# Designing a nanobody against an anti-sigma factor antagonist

Target, an anti-sigma factor antagonist: MKYTVEKTEKYVLFQLHEEKLTSITAPDLKTELVTLNAEGFNNIILNMTDVKYADSSGLSSILIGNRVCNNSGGLFVMCNVNDHVMKLLKISQLDTILTLLPTVEEGIDAVFLHEIQGDLEDEESAE

Starting nanobody, numbered sequentially along the chain: QVQLQESGGGLVQAGGSLRLSCAASGRTEGINIMGWYRQAPGKERELVATIGLYGLTYYADSVRGRFTIARDNAKNTVYLQMNSLNPEDTAVYYCNAVQQYRFSAKRYRYWGQGTQVTVSS

A model of the two together, with the target as the first chain:
């Protein structure tokens, strides 16, 4: 599976360089997302710019990535999802569960906004 | 290291509009989030709206559709356009900024002095 990863203190930028997210690549994607979360990265931004097609194996890997990030109090964001994959997500009703944003930049904003919400709920009043 | 200066508050009749401004100065690199909170007398401070560096916004349910937050990164300034104001919007409005460098676990939160908004019925 071809991909690039940029790790920061707050999030991982994960760009998948596969045109197809199917049974061939999906197990590797699942492994990488779970491994990153186990390493302490609770916020993952999945950049789908190069992905043109996905199937049920691909969707399953995405859902697991979303679950592990949410279970650790973080956010899983998908960015640059094309119209074809977006239709598949909507048919599967996953668009109501997943955080979908047009650009990586908005994904970065979403991570920081999500962290602000967590701080307010904890009533942390750093000065 | 960061100072926030609000302006634009005042007295307005119900149904009216106000525009708040908040300029950040000092060491402004790494300000990811800017936003507005408000505190009415006898109530806890509550989030009104926030905006990220790249323009993603969040609004409290009580203001969604009536208030618009915008950000000018070149001026390090955030704006809150408040339309269709009602007496329940009466509060002191505080500018807020959150600063965190990309490769640092440290996060700094800054507050303005507040600007009064009073909506008469």
């Amino acid at each position: 599976m071809k991909y690039t990863v940029e790790k920061t203190e707050k999030y991982v930028l994960f760009q998948l360089h596969e045109e197809k997210l199917t049974s061939i690549t999906a197990p590797d994607l699942k492994t990488e997302l779970v491994t990153l979360n186990a390493e302490g990265f609770n916020n993952i931004i999945l950049n789908m710019t190069d992905v043109k097609y996905a199937d049920s194996s691909g969707l399953s890997s995405i859902l697991i990535g979303n679950r592990v990030c949410n279970n650790s109090g973080g956010l899983f964001v998908m960015c640059n999802v094309n119209d074809h994959v977006m239709k598949l997500l909507k048919i599967s009703q996953l668009d109501t569960i997943l955080t979908l944003l047009p650009t990586v930049e908005e994904g970065i904003d979403a991570v920081f906004l999500h962290e602000i919400q967590g701080d307010l709920e904890d009533e942390e009043s750093a000065e | 290291q960061v100072q926030l200066q609000e302006s634009g508050g005042g007295l307005v009749q119900a149904g009216g509009s106000l525009r708040l401004s908040c300029a950040a100065s000092g060491r402004t690199e790494g300000i990811n989030i800017m936003g507005w909170y408000r505190q009415a007398p006898g109530k806890e401070r509550e989030l009104v709206a926030t905006i990220g560096l790249y323009g993603l916004t969040y609004y409290a349910d009580s203001v969604r559709g009536r208030f618009t937050i915008a950000r000018d990164n070149a001026k390090n300034t955030v704006y809150l356009q408040m339309n269709s104001l009602n007496p329940e919007d009466t509060a002191v409005y505080y500018c807020n900024a959150v600063q965190q460098y990309r490769f640092s676990a440290k996060r700094y939160r800054y507050w303005g002095q507040g600007t009064q908004v009073t909506v008469s019925s």

All structures and outcomes here come from a structural model, so they are plausible predictions that no experiment has checked.

## Step 1: R107→I

What happens when R107 in the binder's CDR3 becomes isoleucine? R107→I is predicted to weaken binding. The arginine forms a salt bridge with target D119, whereas isoleucine has no charge and instead rests against target K10. That nonpolar contact seems a poor trade for the charge pair, and the starting design remains the parent.

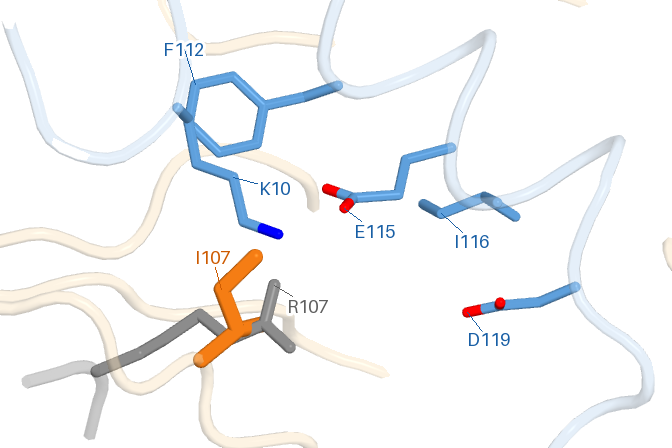
R107→I, with the old side chain in gray, the new one in orange and target residues, including K10 and D119, in blue. Here and below, any dashes link polar atoms that lie close in one sampled model; only those that persist from model to model count as bonds in the text.

## Step 2: G52→H

How does histidine fare at position 52 of CDR2? G52→H is predicted to destabilize the complex severely. The glycine only grazes target D109, and with histidine there is no reliable binding pose. The binder's next residues, L53 through L56, all hydrogen-bond to D109 through their backbone, so a bulky ring probably disturbs a closely fitted loop. G52 stays.

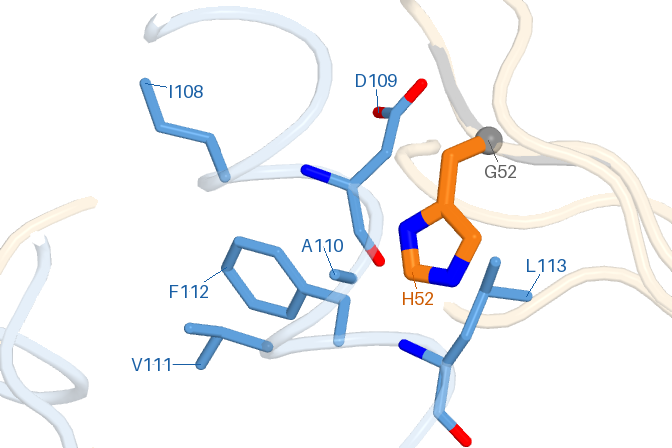
G52→H laid onto the parent's pose, near target D109, F112 and L113.

## Step 3: I33→K

What does lysine do in place of I33 in CDR1? The predicted effect of I33→K is positive. Isoleucine lies against the target's helical residues F112, L113 and I116. Lysine keeps the F112 and L113 contacts, hydrogen-bonds to the backbone of F112 and E115, and forms a salt bridge with D119. Its hydrocarbon stem suits the nonpolar patch, while its charged tip reaches polar partners.

Elsewhere, binder Y37 gains a hydrogen bond to target D119, binder R109 gains one to the backbone of target G118, and binder Y58 meets target I116. This variant becomes the parent.

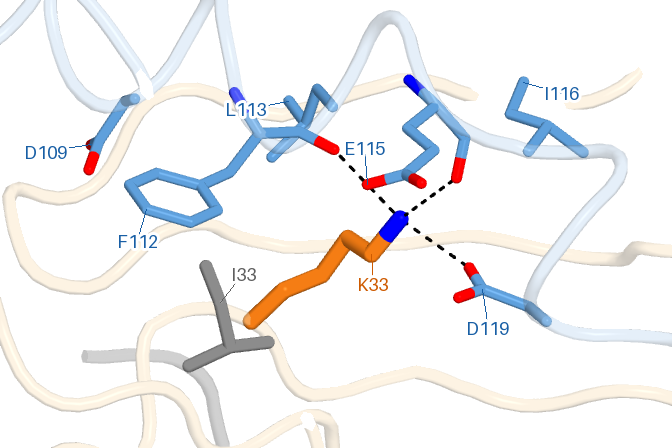
I33→K with target F112, L113, E115, I116 and D119.

## Step 4: N32→T

What follows from threonine at the neighboring CDR1 position? N32→T is predicted to diminish binding. Both side chains touch target F112, so the local contact does not explain the result. Farther away, binder Y37 loses its hydrogen bond to target D119, and binder R109 lets go of target G118. The branched threonine may alter how the loop seats the binder. N32 is retained.

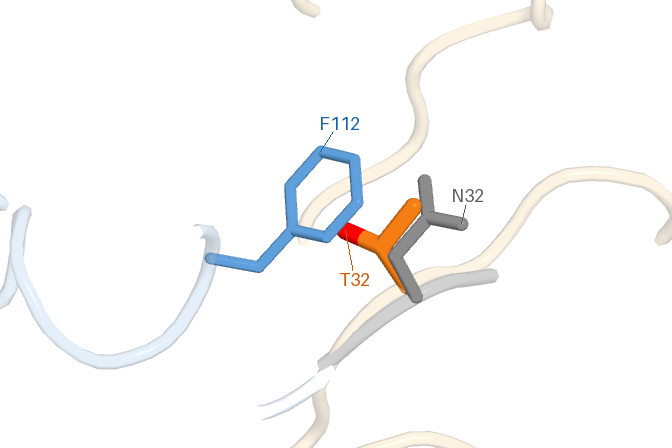
N32→T beside target F112.

## Step 5: K33→V

How does valine compare with lysine at binder position 33? K33→V is predicted to strengthen binding. Valine keeps the contacts with target F112 and L113 but gives up lysine's hydrogen bonds and salt bridge, and the pose shifts. Binder L47, in the framework, moves from target I116 to L120, F103 meets target T8, and R107 pairs with target D119. Binder Y37 loses its bond to D119, and Y58 leaves target I116.

Since lysine outperforms isoleucine and valine outperforms lysine, neither charge nor hydrophobicity alone explains this position. The compact valine may allow a better overall seating. V33 is carried forward.

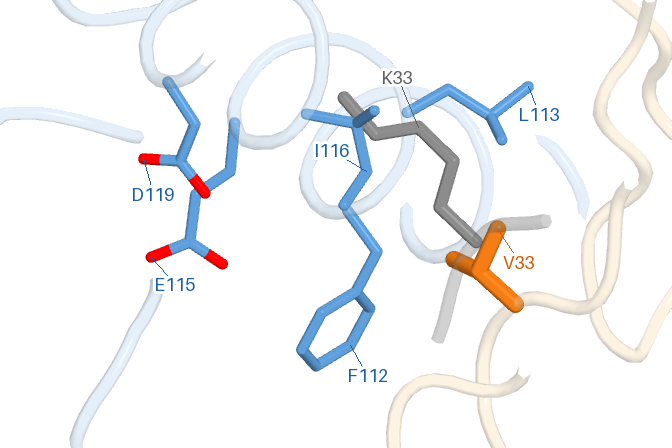
K33→V with target F112, L113 and D119.

## Step 6: I51→L

What comes of swapping I51 in CDR2 for its isomer, leucine? The predicted effect of I51→L is strongly negative. Isoleucine only brushes target L113, and leucine makes no consistent contact with the target. So small a change in contacts cannot explain the loss, but isoleucine's shape may help support CDR2 from within the nanobody. The parent keeps I51.

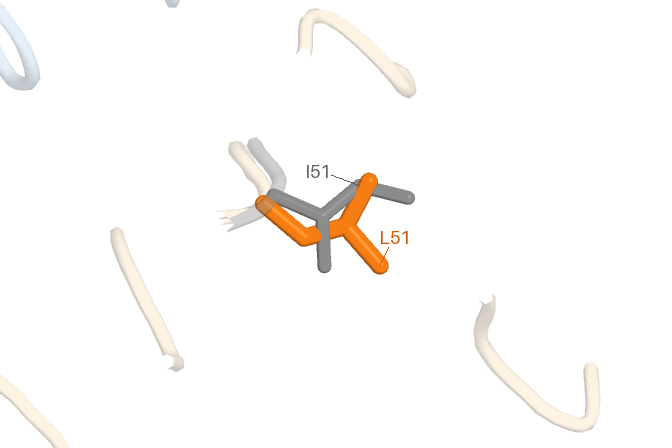
I51→L, with no target residue close enough to be drawn.

## Step 7: Y54→M

What if methionine replaces Y54 in CDR2? Y54→M is predicted to weaken binding sharply. Tyrosine lies against target E105, I108 and D109, and its backbone hydrogen-bonds to D109. With methionine, the model finds no dependable pose. A flexible chain may be unable to replace the broad, rigid ring on this helix, and the mutation is dropped.

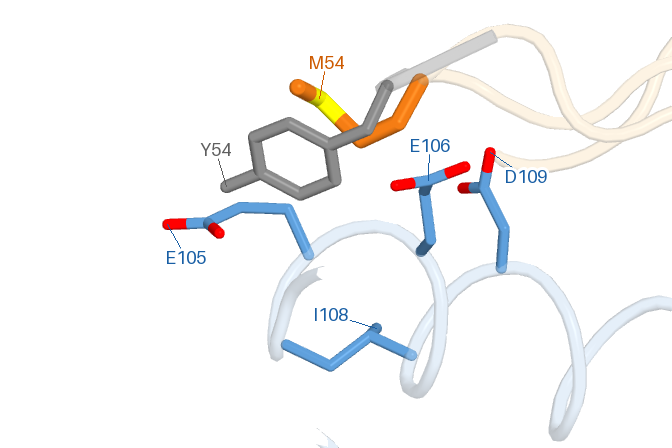
Y54→M with target E105, I108 and D109.

## Step 8: G52→R, Y54→N and Q100→T

How do two CDR2 mutations and one in CDR3 act together? G52→R, Y54→N and Q100→T are predicted to destabilize the complex greatly. In the parent, G52 skims target D109 and L113, Y54 covers target E105, I108 and D109, and Q100 touches target K10. The variant has no trustworthy pose to compare.

No single mutation can be blamed, although crowding position 52 and removing the ring at 54 echo steps 2 and 7. None is kept.

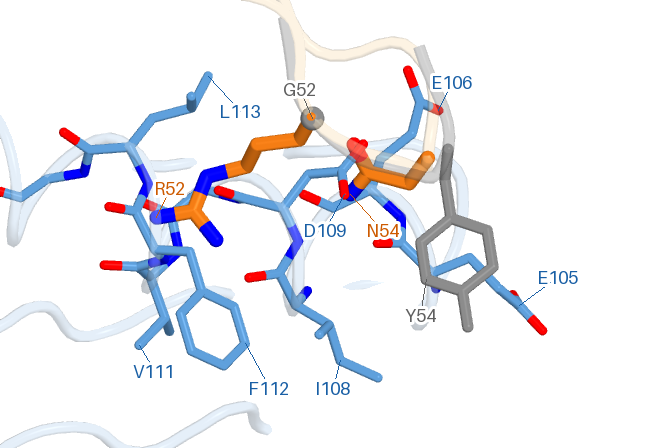
G52→R and Y54→N laid onto the parent's pose, near target E105, I108, D109 and L113.

## Step 9: Y54→R

How does arginine fare at binder position 54? Y54→R is predicted to diminish binding drastically. A positive charge might seem suited to target E105 and D109, yet tyrosine's contacts with them and with I108 give way to an uncertain pose. As with methionine, the likely problem is the missing aromatic ring, which a complementary charge does not make up for. Y54 stays.

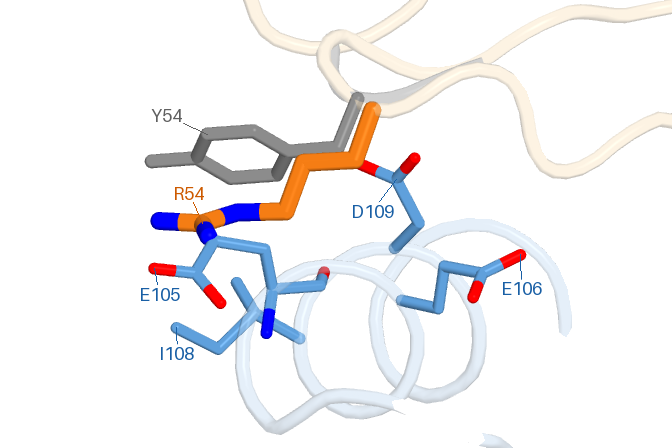
Y54→R laid onto the parent's pose, near target E105, I108 and D109.

## Step 10: Y58→R, V98→Y and R107→H

What results from Y58→R in CDR2 combined with V98→Y and R107→H in CDR3? The predicted effect is strongly negative. Y58 and V98 make only glancing contacts in the parent. The new R58 packs against target L113 and hydrogen-bonds to its backbone and to Q117, while Y98 lies against target F112 and I116.

However, H107 loses arginine's salt bridges with target E115 and D119 and merely grazes S125. The pose shifts, and binder L47 leaves target L120. Losing the charge pairs may outweigh the new contacts, consistent with step 1, though the mutations are not separated here. The parent is unchanged.

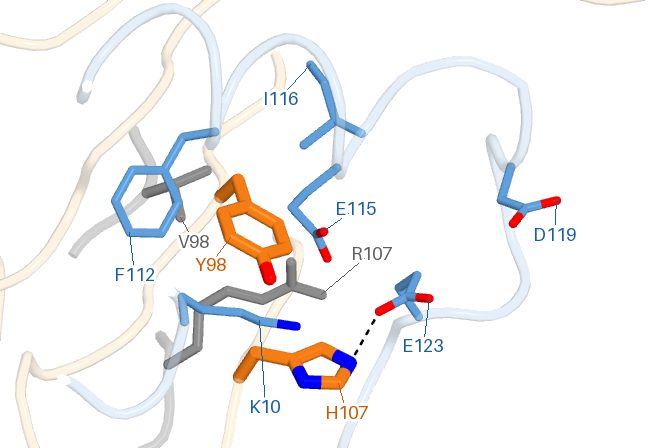
R107→H and V98→Y with target F112, E115, I116 and D119.

## Step 11: L53→Y, L56→F and S104→Q

What do aromatic rings in CDR2 do alongside a glutamine in CDR3? L53→Y, L56→F and S104→Q are predicted to weaken binding substantially. Positions 53 and 56 keep their backbone hydrogen bonds to target D109, and F56 touches target L101, D109, A110 and L113 just as leucine does. Position 104 skims target E9 either way.

Binder L47 loses its contact with target L120, but otherwise the contacts offer little explanation for so large a drop. All three mutations are discarded.

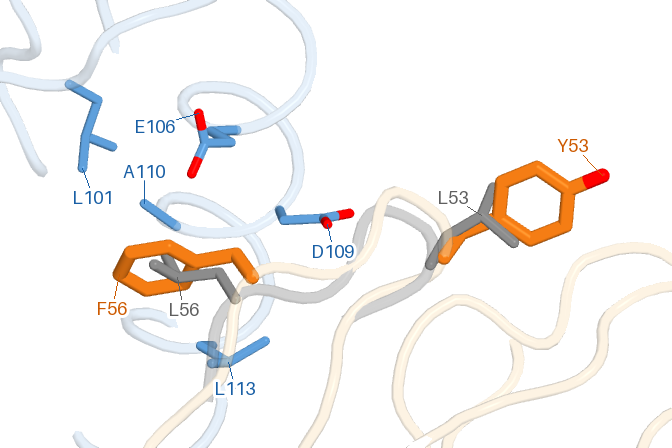
L53→Y and L56→F with target L101, D109, A110 and L113.

## Step 12: L53→E, T57→A and R102→P

How does the binder respond to L53→E and T57→A in CDR2 with R102→P in CDR3? Predicted binding is essentially unchanged. Position 53 still bonds to target D109 through its backbone, which glutamate can do as well as leucine, and position 57 still only brushes target L113.

Proline gives up arginine's salt bridge with target E6 and its packing against T8, leaving light contact with T8 and E9. That salt bridge appears dispensable, unless the other mutations offset its loss. The parent stays as it is.

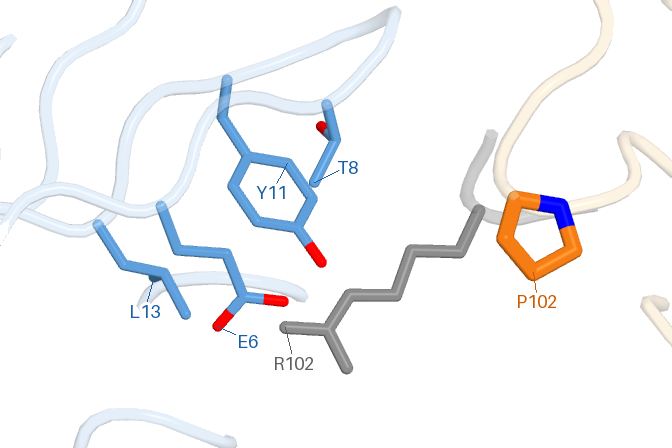
R102→P with target E6, T8 and Y11.

## Step 13: A105→R

What does arginine do at position 105 of CDR3? A105→R is predicted to have little effect on binding. Alanine hardly reaches target E9, and arginine rests against it without forming a salt bridge. Binder Q100 trades packing against target K10 for a hydrogen bond, while F103 loses contact with target T8. These gains and losses may cancel, and A105 is retained.

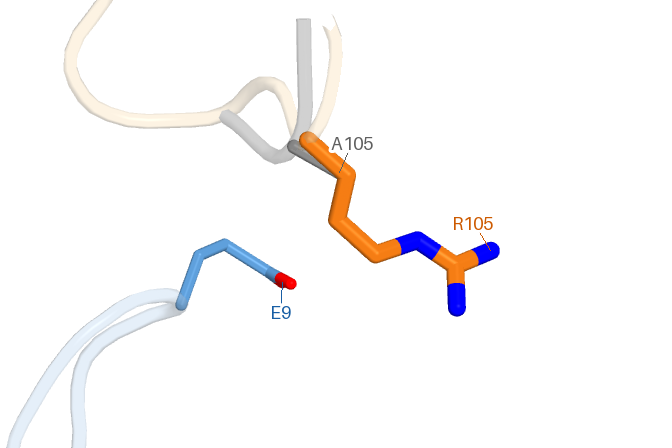
A105→R beside target E9.

## Step 14: Q100→E, R102→P and F103→Y

What happens when Q100→E, R102→P and F103→Y enter CDR3 together? The combination is predicted to boost binding. Glutamate keeps glutamine's contact with target K10, adds a salt bridge to it and touches F112, despite sitting near the like-charged target E115.

Proline loses the salt bridge with target E6 but nestles against T8 and Y11, and its backbone hydrogen-bonds to that of E9. Y103 keeps phenylalanine's contact with T8, and also packs against E6 and hydrogen-bonds to it, plausibly replacing arginine as its partner. Binder Y54 loses contact with target I108. This step alone cannot divide the credit, and all three mutations pass into the new parent.

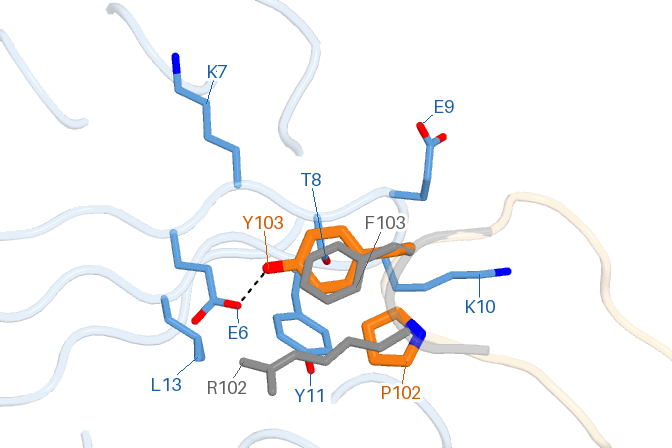
R102→P and F103→Y with target E6, T8, E9 and Y11.

## Step 15: E100→Q

What if binder position 100 alone returns to glutamine? E100→Q is predicted to destabilize the complex. Glutamine still touches target K10 but loses the salt bridge and the F112 contact. Binder P102, Y103 and R107 also lose packing against target Y11, E6 and E115, respectively, although Y58 gains a hydrogen bond to target Q117.

This reversal isolates a benefit from glutamate in this parent, probably because pairing with K10 helps hold CDR3 in place. E100 stays.

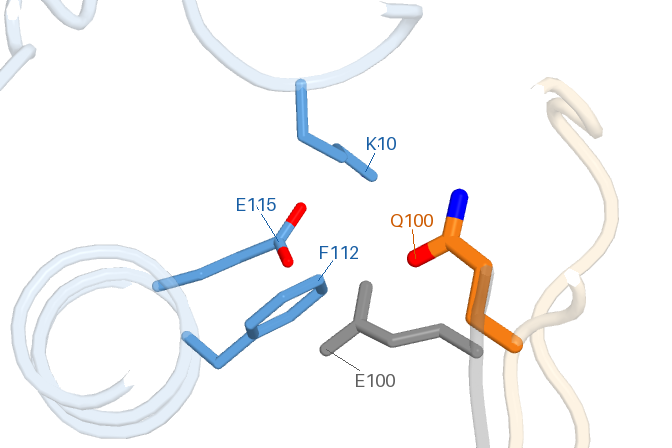
E100→Q with target K10, F112 and E115.

## What this target wants from a binder

The best design comes from step 14 and differs from the start by I33→V, Q100→E, R102→P and F103→Y. Its interface is modelled with confidence, and it is predicted to bind far more strongly than the starting nanobody.

Final nanobody: QVQLQESGGGLVQAGGSLRLSCAASGRTEGINVMGWYRQAPGKERELVATIGLYGLTYYADSVRGRFTIARDNAKNTVYLQMNSLNPEDTAVYYCNAVQEYPYSAKRYRYWGQGTQVTVSS

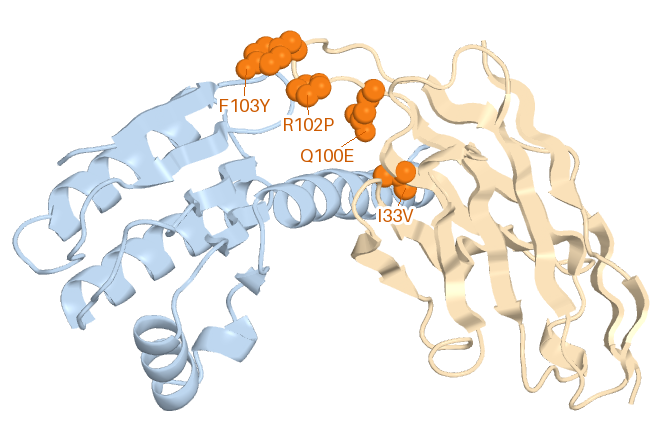
The final complex, with the target in pale blue, the binder in pale orange and side chains that differ from the start as orange spheres.

The predictions favor a CDR2 whose backbone, from L53 to L56, grips target D109. That loop does best with a tiny G52, an aromatic Y54 against target E105 and D109, and I51 left in place, while L56 covers the nonpolar target residues L101, A110 and L113. In CDR1, they favor N32 and a compact V33 against target F112, with V33 also reaching L113. Framework L47 adds a nonpolar contact with target L120.

In CDR3, the predictions favor specific charge pairs: an acidic residue at 100 for target K10, and arginine at 107 for target E115 and D119, with binder R109 also pairing with D119. P102 and Y103 fit the target's stretch from E6 to Y11, though their separate contributions are unresolved.

The changes to avoid are bulk at 52, loss of the ring at 54, loss of the charge at 100 or 107, and even the mild-looking I51→L and N32→T. A positive charge placed near an acidic target residue brings no predicted gain at 54 or 105, so charge appears useful only where the geometry lets it pair.